# Substitutions in a minibinder against a bacterial four-helix bundle

The target was a bacterial four-helix bundle protein, possibly one domain of a longer chain. Its site was a mostly helical surface, with nonpolar and aromatic side chains set among arginines and other polar residues.

Target sequence: MDHKTLTTWTTAMELTRSIYSITQTFPKQEQYGITRQARRAAVYVPSNIAEGCARKSDKELSHFIHIALGSLAELETLILISYDLGYIEQTTPTELKITRLRKLLLGLRK

Starting binder, 69 residues: SRRSRRARERLPPHKRRIREEAIAQGLHPEAVEAAFAVLQMLVDEGLMPELTDYELRDFFRDLRRRSSR

Co-folded model of the target and the binder:
């Protein structure tokens, strides 16, 4: 299965772009903290989708989709923390992207 | 020529070595290619600087550990 043609993978790329854009304004003290953790969690979602799609079985696909869901949950938590700390003014645009992507990932896992 | 540039081996030599190292460490080649594609998109759009070799190796090491449970 070619992951590059999947809406799930392209949606994960869009989320990743958004996270890098949002975190550009985070304080410098976070460059190895929240900023780094959020950016890595975001990039790992499309990376694990691609690995799952390249594997031979539905069981392996489901495994890597599960890992991607874990990275997405980590990302969501980091976004909520960033809002609580005052680094971002609103969570709604990012949470909508996360919610859509979670639904798409759950659909692939089936 | 231009067609060979478009068809094959777009990575600089030092990044090709890091790609080969990541695959040798157990990452699927498609996962490695996807990670490079994401990182390149971010660099091209001005959202992050090019990673150093150390940062890139650390990135793939972390990706491997998350993928291996």
């Amino acid at each position: 299965m070619d992951h590059k043609t999947l809406t799930t993978w392209t949606t994960a790329m869009e989320l990743t772009r958004s996270i890098y854009s949002i975190t550009q304004t985070f304080p410098k003290q976070e460059q190895y903290g929240i900023t780094r953790q959020a950016r890595r969690a975001a990039v790992y979602v499309p990376s694990n989708i691609a690995e799952g799609c390249a594997r031979k079985s539905d069981k392996e696909l489901s495994h890597f989709i599960h890992i991607a869901l874990g990275s997405l949950a980590e990302l969501e938590t980091l976004i909520l923390i960033s809002y609580d700390l005052g680094y971002i003014e609103q969570t709604t645009p990012t949470e909508l992207k996360i919610t859509r992507l979670r639904k798409l990932l759950l659909g692939l896992r089936k | 020529s231009r067609r060979s540039r478009r068809a094959r081996e777009r990575l600089p030599p030092h990044k090709r070595r890091i790609r080969e190292e990541a695959i040798a460490q157990g990452l699927h080649p498609e996962a490695v290619e996807a990670a490079f594609a994401v990182l390149q998109m971010l660099v091209d759009e001005g959202l992050m600087p090019e990673l150093t070799d150390y940062e890139l190796r650390d990135f793939f090491r972390d990706l491997r550990r998350r993928s291996s449970r």

The binder met this surface with its third and fourth helices and the loops flanking helix 3. All structures were computer models, and the outcomes drawn from them were predictions rather than measurements. Each variant made one substitution in the best design so far and was compared with it.

## Helix 3 and its surroundings

The first variant, E45→K, changed a helix 3 glutamate that lay against target R17 and formed a salt bridge with it. It was predicted to destabilize the complex and was dropped. Lysine still reached R17, so an attraction had probably become a repulsion between positive charges.

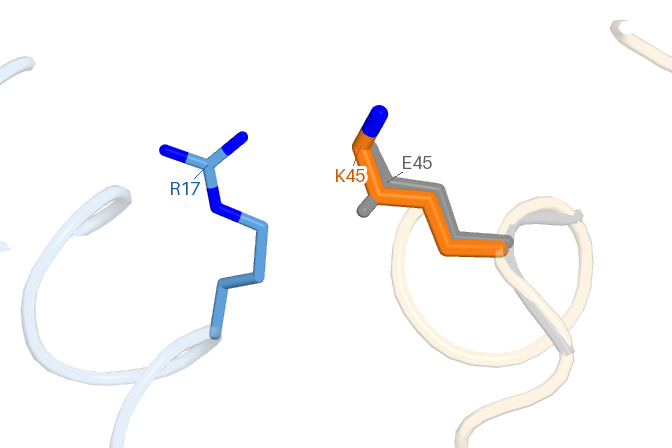
Binder E45→K beside target R17, with the old side chain gray, the new one orange and the target residue blue. Throughout, dashed lines are the polar contacts of just the one model drawn; only those that persist from model to model count as bonds in the text.

In the loop before helix 3, H28→N replaced a histidine resting on target E51 and R55. The variant ranked lower, so histidine stayed. Asparagine touched E51 but not R55, suggesting that the larger ring spanned the pair better.

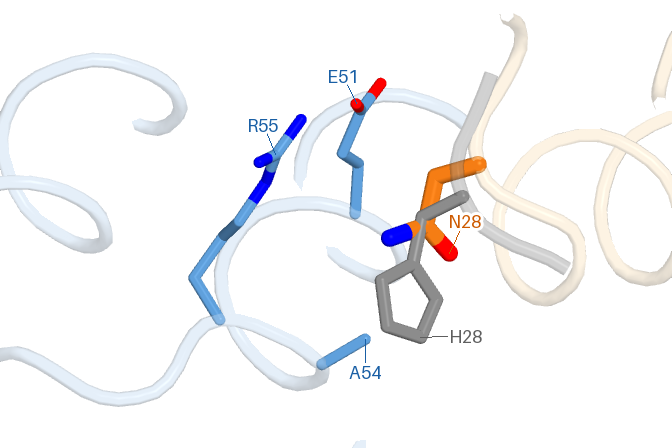
Binder H28→N with target E51, A54 and R55.

On helix 4, D62→Y replaced an aspartate that paired with target R40 and both contacted and hydrogen-bonded to target Y44. This was predicted to be deleterious and was not kept. The tyrosine could not be placed reliably, but losing a compact acid that served both partners was a plausible cause.

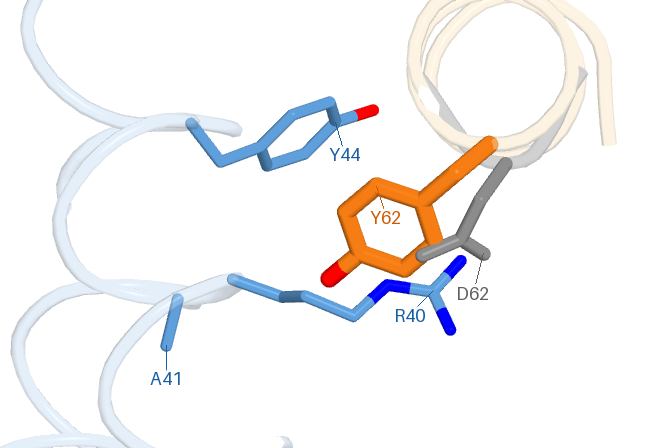
Binder D62→Y with target R40, A41 and Y44.

V38→A trimmed a helix 3 valine nestled against target M13, V43 and P46. The substitution was predicted to be neutral, and valine was retained. Alanine reached only M13, so the other contacts apparently added little.

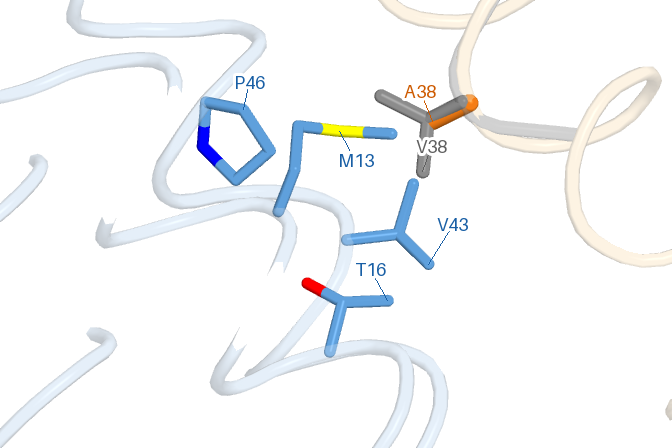
Binder V38→A with target M13, T16, V43 and P46.

One turn along, L42→S changed a leucine lying against target T16 and Y20. It ranked lower and was discarded. Serine kept only Y20, and binder L47 lost touch with target R17. New contacts elsewhere, including a backbone hydrogen bond between binder G46 and target Q24, seemingly could not replace leucine's nonpolar bulk.

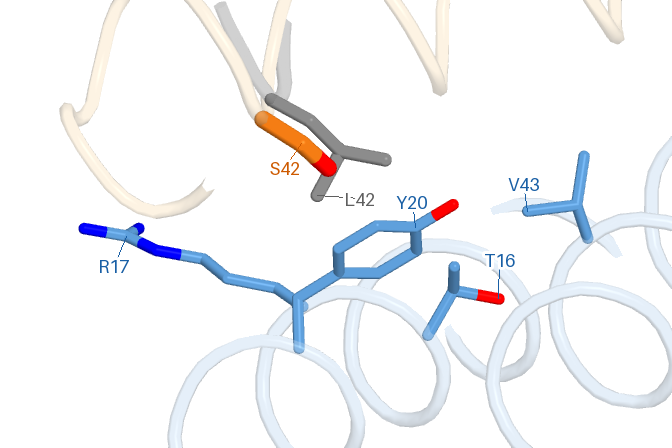
Binder L42→S with target T16, R17, Y20 and V43.

## Along helix 4

Near the binder's C-terminus, S67→Q lengthened a residue that hydrogen-bonded to target N48. The variant ranked far higher and became the best design so far. Glutamine kept that bond, added another to target E51 and lay against target F64 and I67, while binder H28 gained a backbone hydrogen bond with E51. The longer side chain probably helped by covering nonpolar surface while bringing its amide to both polar partners.

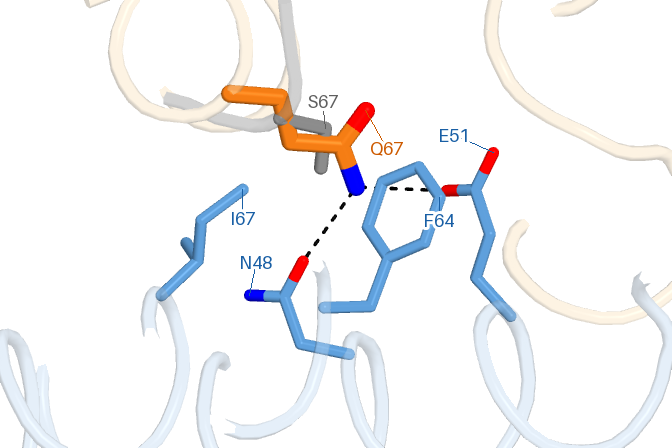
Binder S67→Q with target N48, E51, F64 and I67.

F59→W enlarged a ring that sat against target R40, V43 and Y44, in a residue that also shared a backbone hydrogen bond with Y44. It was predicted to destabilize the complex, and phenylalanine stayed. Tryptophan made the same contacts, although binder H28 stopped packing against target E51. The contacts did not clearly explain the result; the bigger ring may have fitted less comfortably.

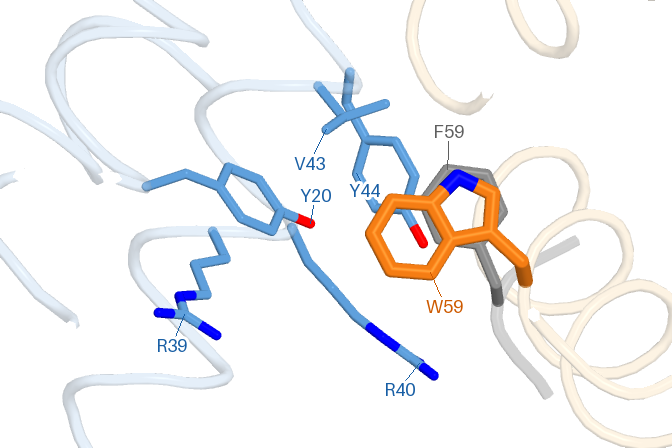
Binder F59→W with target Y20, R39, R40, V43 and Y44.

R66→D reversed the charge of an arginine that leaned on target Y44 and formed a salt bridge with target E74. The ranking was essentially unchanged, and the substitution was not adopted. Aspartate still touched Y44, but the bridge disappeared, as did the hydrogen bonds linking binder F59 and D62 to Y44. A new backbone hydrogen bond between binder G26 and target R55 may have compensated, or the bridge may have been worth little.

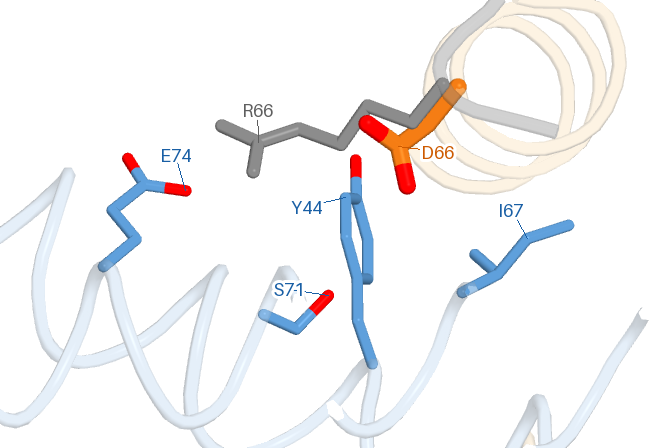
Binder R66→D with target Y44, I67, S71 and E74.

D58→H replaced an acid paired with target R36 and R40. This was predicted to be neutral, so aspartate remained. Histidine only grazed R40, and several contacts shifted elsewhere. Salt bridges often yield little net energy because both charges must shed water, which may have applied here.

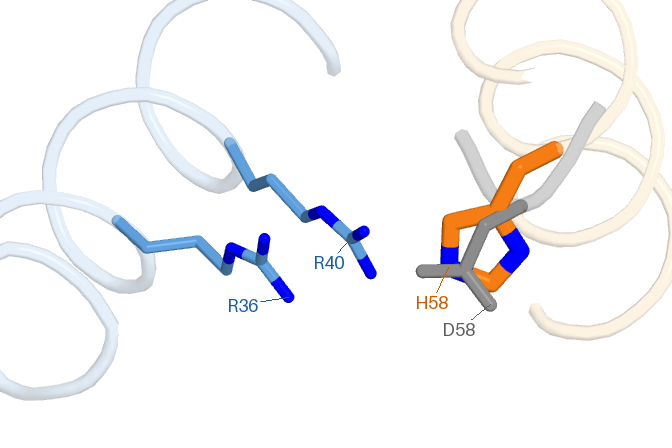
Binder D58→H with target R36 and R40.

## Early helix 3 and the loop to helix 4

A34→S added a hydroxyl to a helix 3 alanine that only brushed target H3 and A50. It was predicted to be beneficial and was carried forward with Q67. Serine contacted and hydrogen-bonded to H3. Binder A31 also gained contact with target A50, while binder V38 lost target V43 and P46. Closer engagement of the target's N-terminal region may have supplied the gain.

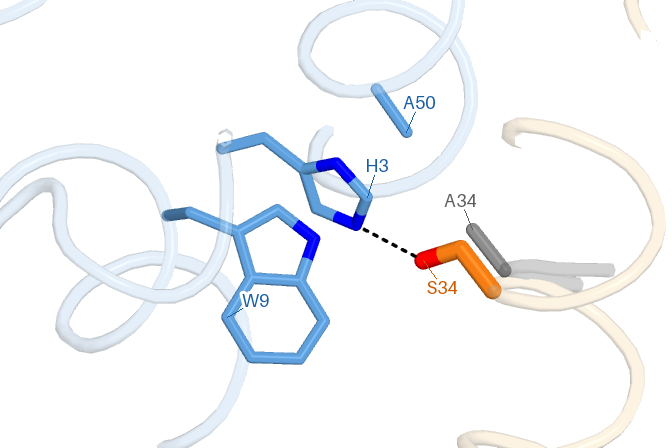
Binder A34→S with target H3, W9 and A50.

In the loop after helix 3, M48→E replaced a methionine resting on target Y20. The variant ranked lower and was set aside. Glutamate still touched Y20 and formed a salt bridge with target R39, while binder D58 lost its bridge to target R36. The aromatic ring probably suited a nonpolar neighbor better than a carboxylate.

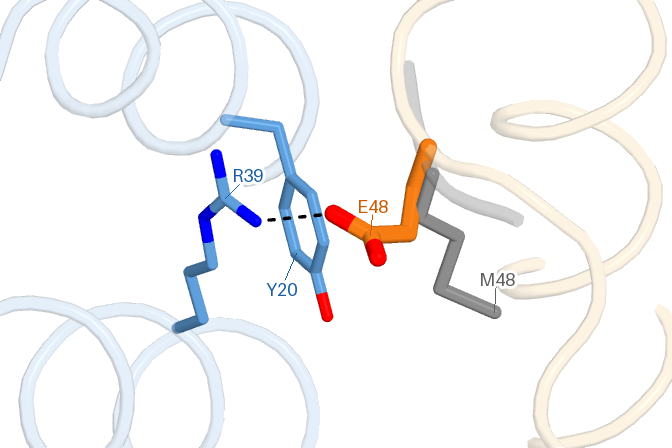
Binder M48→E with target Y20 and R39.

S34→L exchanged the new serine, with its hydrogen bond to target H3, for a nonpolar side chain. It ranked about level, and serine stayed. Leucine lay against target W9 instead, as did binder V38. The H3 bond therefore appeared replaceable: either polar or nonpolar contact with this end of the target might serve.

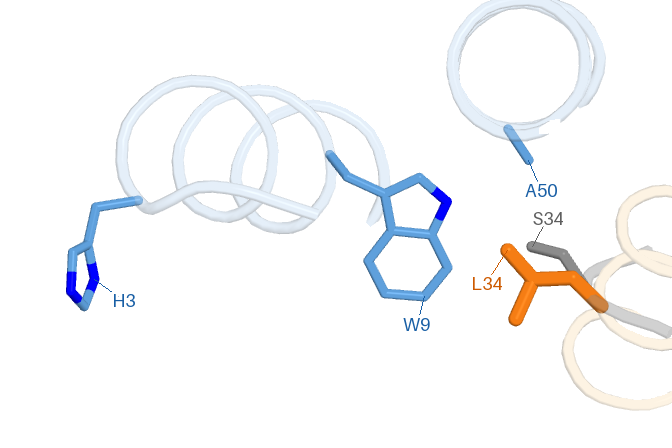
Binder S34→L with target H3, W9 and A50.

## Facing target residues 44 to 55

Q67→R put a positive charge at the helix 4 position that hydrogen-bonded to target N48 and E51 and touched target F64 and I67. The change was predicted to be deleterious, so glutamine was kept. Arginine formed a salt bridge with E51 and still touched F64, but lost N48 and I67 and came close to target R55. Repulsion and the lost contacts likely outweighed the new pairing.

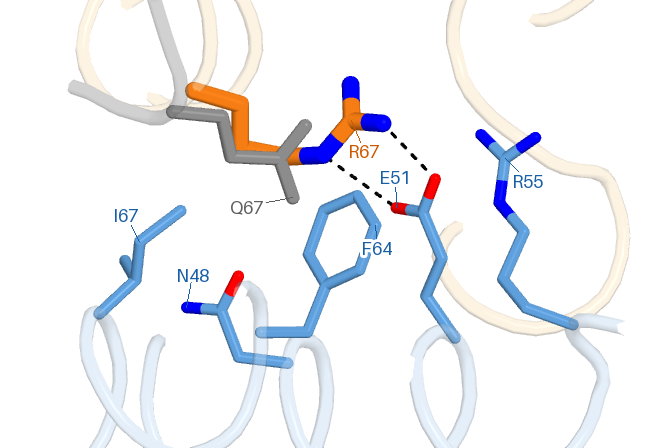
Binder Q67→R with target N48, E51, R55, F64 and I67.

On helix 3, A35→L enlarged an alanine that scarcely reached target S47. It was predicted to stabilize the complex and joined S34 and Q67 in the best design so far. Leucine settled against target Y44 and shared a backbone hydrogen bond with S47. Binder A31 gained a similar bond to S47, while the preceding loop lost its backbone bonds to target E51 and R55. Leucine probably filled spare room beside the tyrosine.

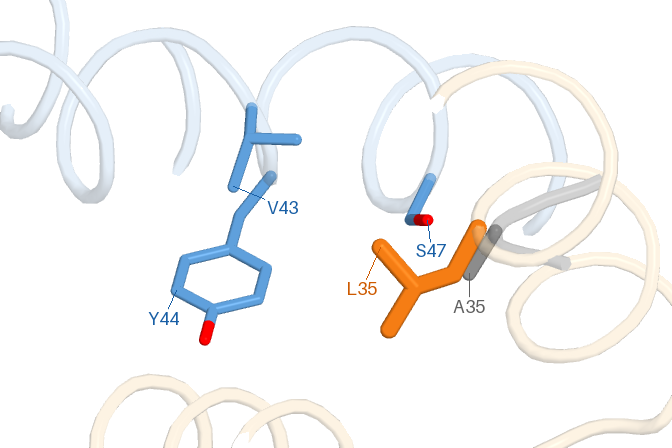
Binder A35→L with target V43, Y44 and S47.

## Helix 4 and its preceding loop

S68→R altered a serine at the end of helix 4 that had no consistent contact with the target. It was predicted to be neutral and was not retained. Arginine found no lasting partner either, which likely explained the indifference.

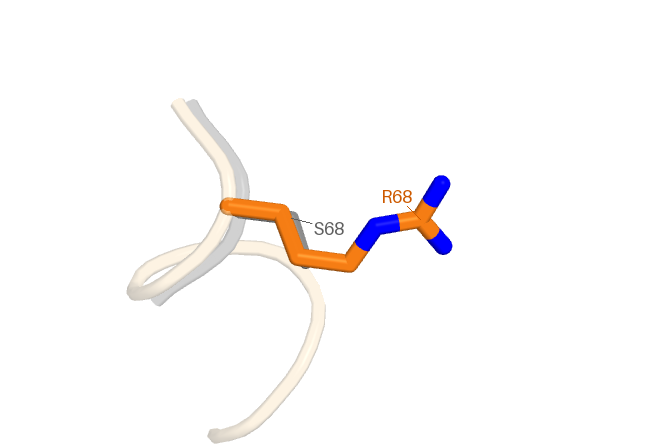
Binder S68→R, with no target residue near enough to draw.

F59→L removed the aromatic ring lying against target R40, V43 and Y44. This variant ranked lower and was dropped. Leucine kept R40 and Y44 but lost V43, and binder A31 lost its contacts with target S47. Together with the tryptophan result, this suggested that phenylalanine's size and shape mattered beyond its hydrophobicity.

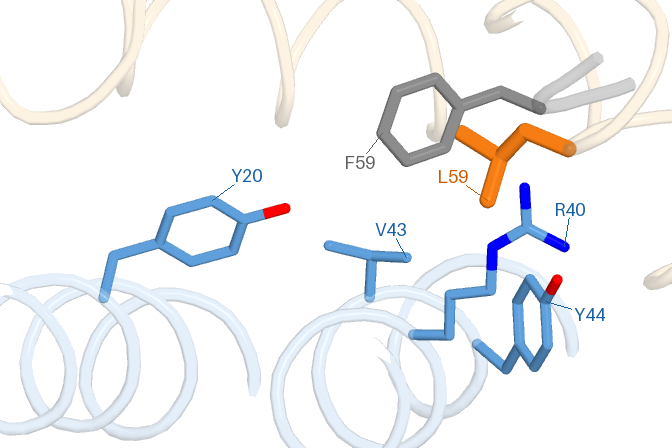
Binder F59→L with target Y20, R40, V43 and Y44.

M48→E was then made in the design carrying L35, where the loop methionine still rested on target Y20. It was predicted to be strongly deleterious, and methionine stayed. Glutamate again touched Y20 and paired with target R39, but now binder A31 and S34 lost contacts with target S47, even as the loop before helix 3 regained its backbone bonds. That shift may have added to the cost of placing a charge against the ring.

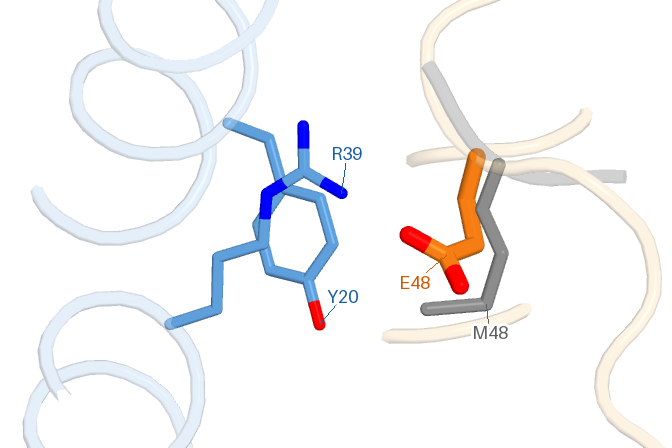
Binder M48→E with target Y20 and R39.

## The whole interface

The best design overall carried A34→S/A35→L/S67→Q. It ranked far higher than the start, and its interface was modeled with confidence.

Final sequence: SRRSRRARERLPPHKRRIREEAIAQGLHPEAVESLFAVLQMLVDEGLMPELTDYELRDFFRDLRRRQSR

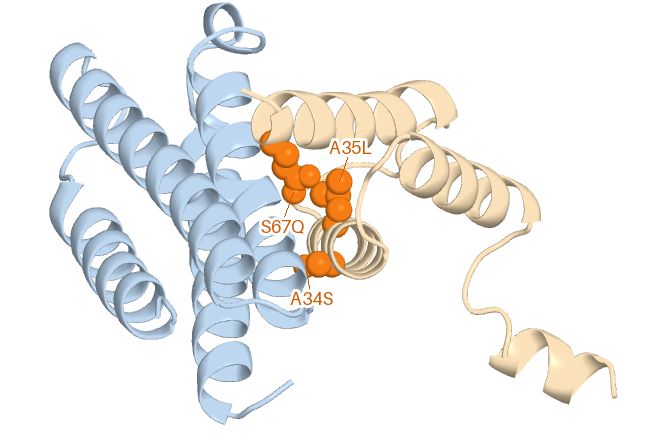
The final complex, with the target pale blue, the binder pale orange and the side chains that differ from the start as orange spheres.

The predictions favored well-fitted nonpolar side chains around the target's Y20 and Y44: binder L42 and M48 against the first, and binder L35 and F59 against the second. They also favored a long, neutral amide at binder position 67, bonding to target N48 and E51, and histidine at binder position 28, spanning target E51 and R55. Serine and leucine served about equally at binder position 34; in the final model, the serine hydrogen-bonded to target W9 and the backbone of target P46 and S47.

Among charged residues, the models favored keeping binder E45 opposite target R17 and binder D62 opposite target R40 and Y44. Binder D58 and R66 tolerated the substitutions tried, as did V38 and S68. The predictions argued against positive charges beside target R17 or R55, polar replacements against target Y20, and swapping binder F59 for a larger or smaller side chain. A new salt bridge did not make up for losing a side chain that already suited its surroundings.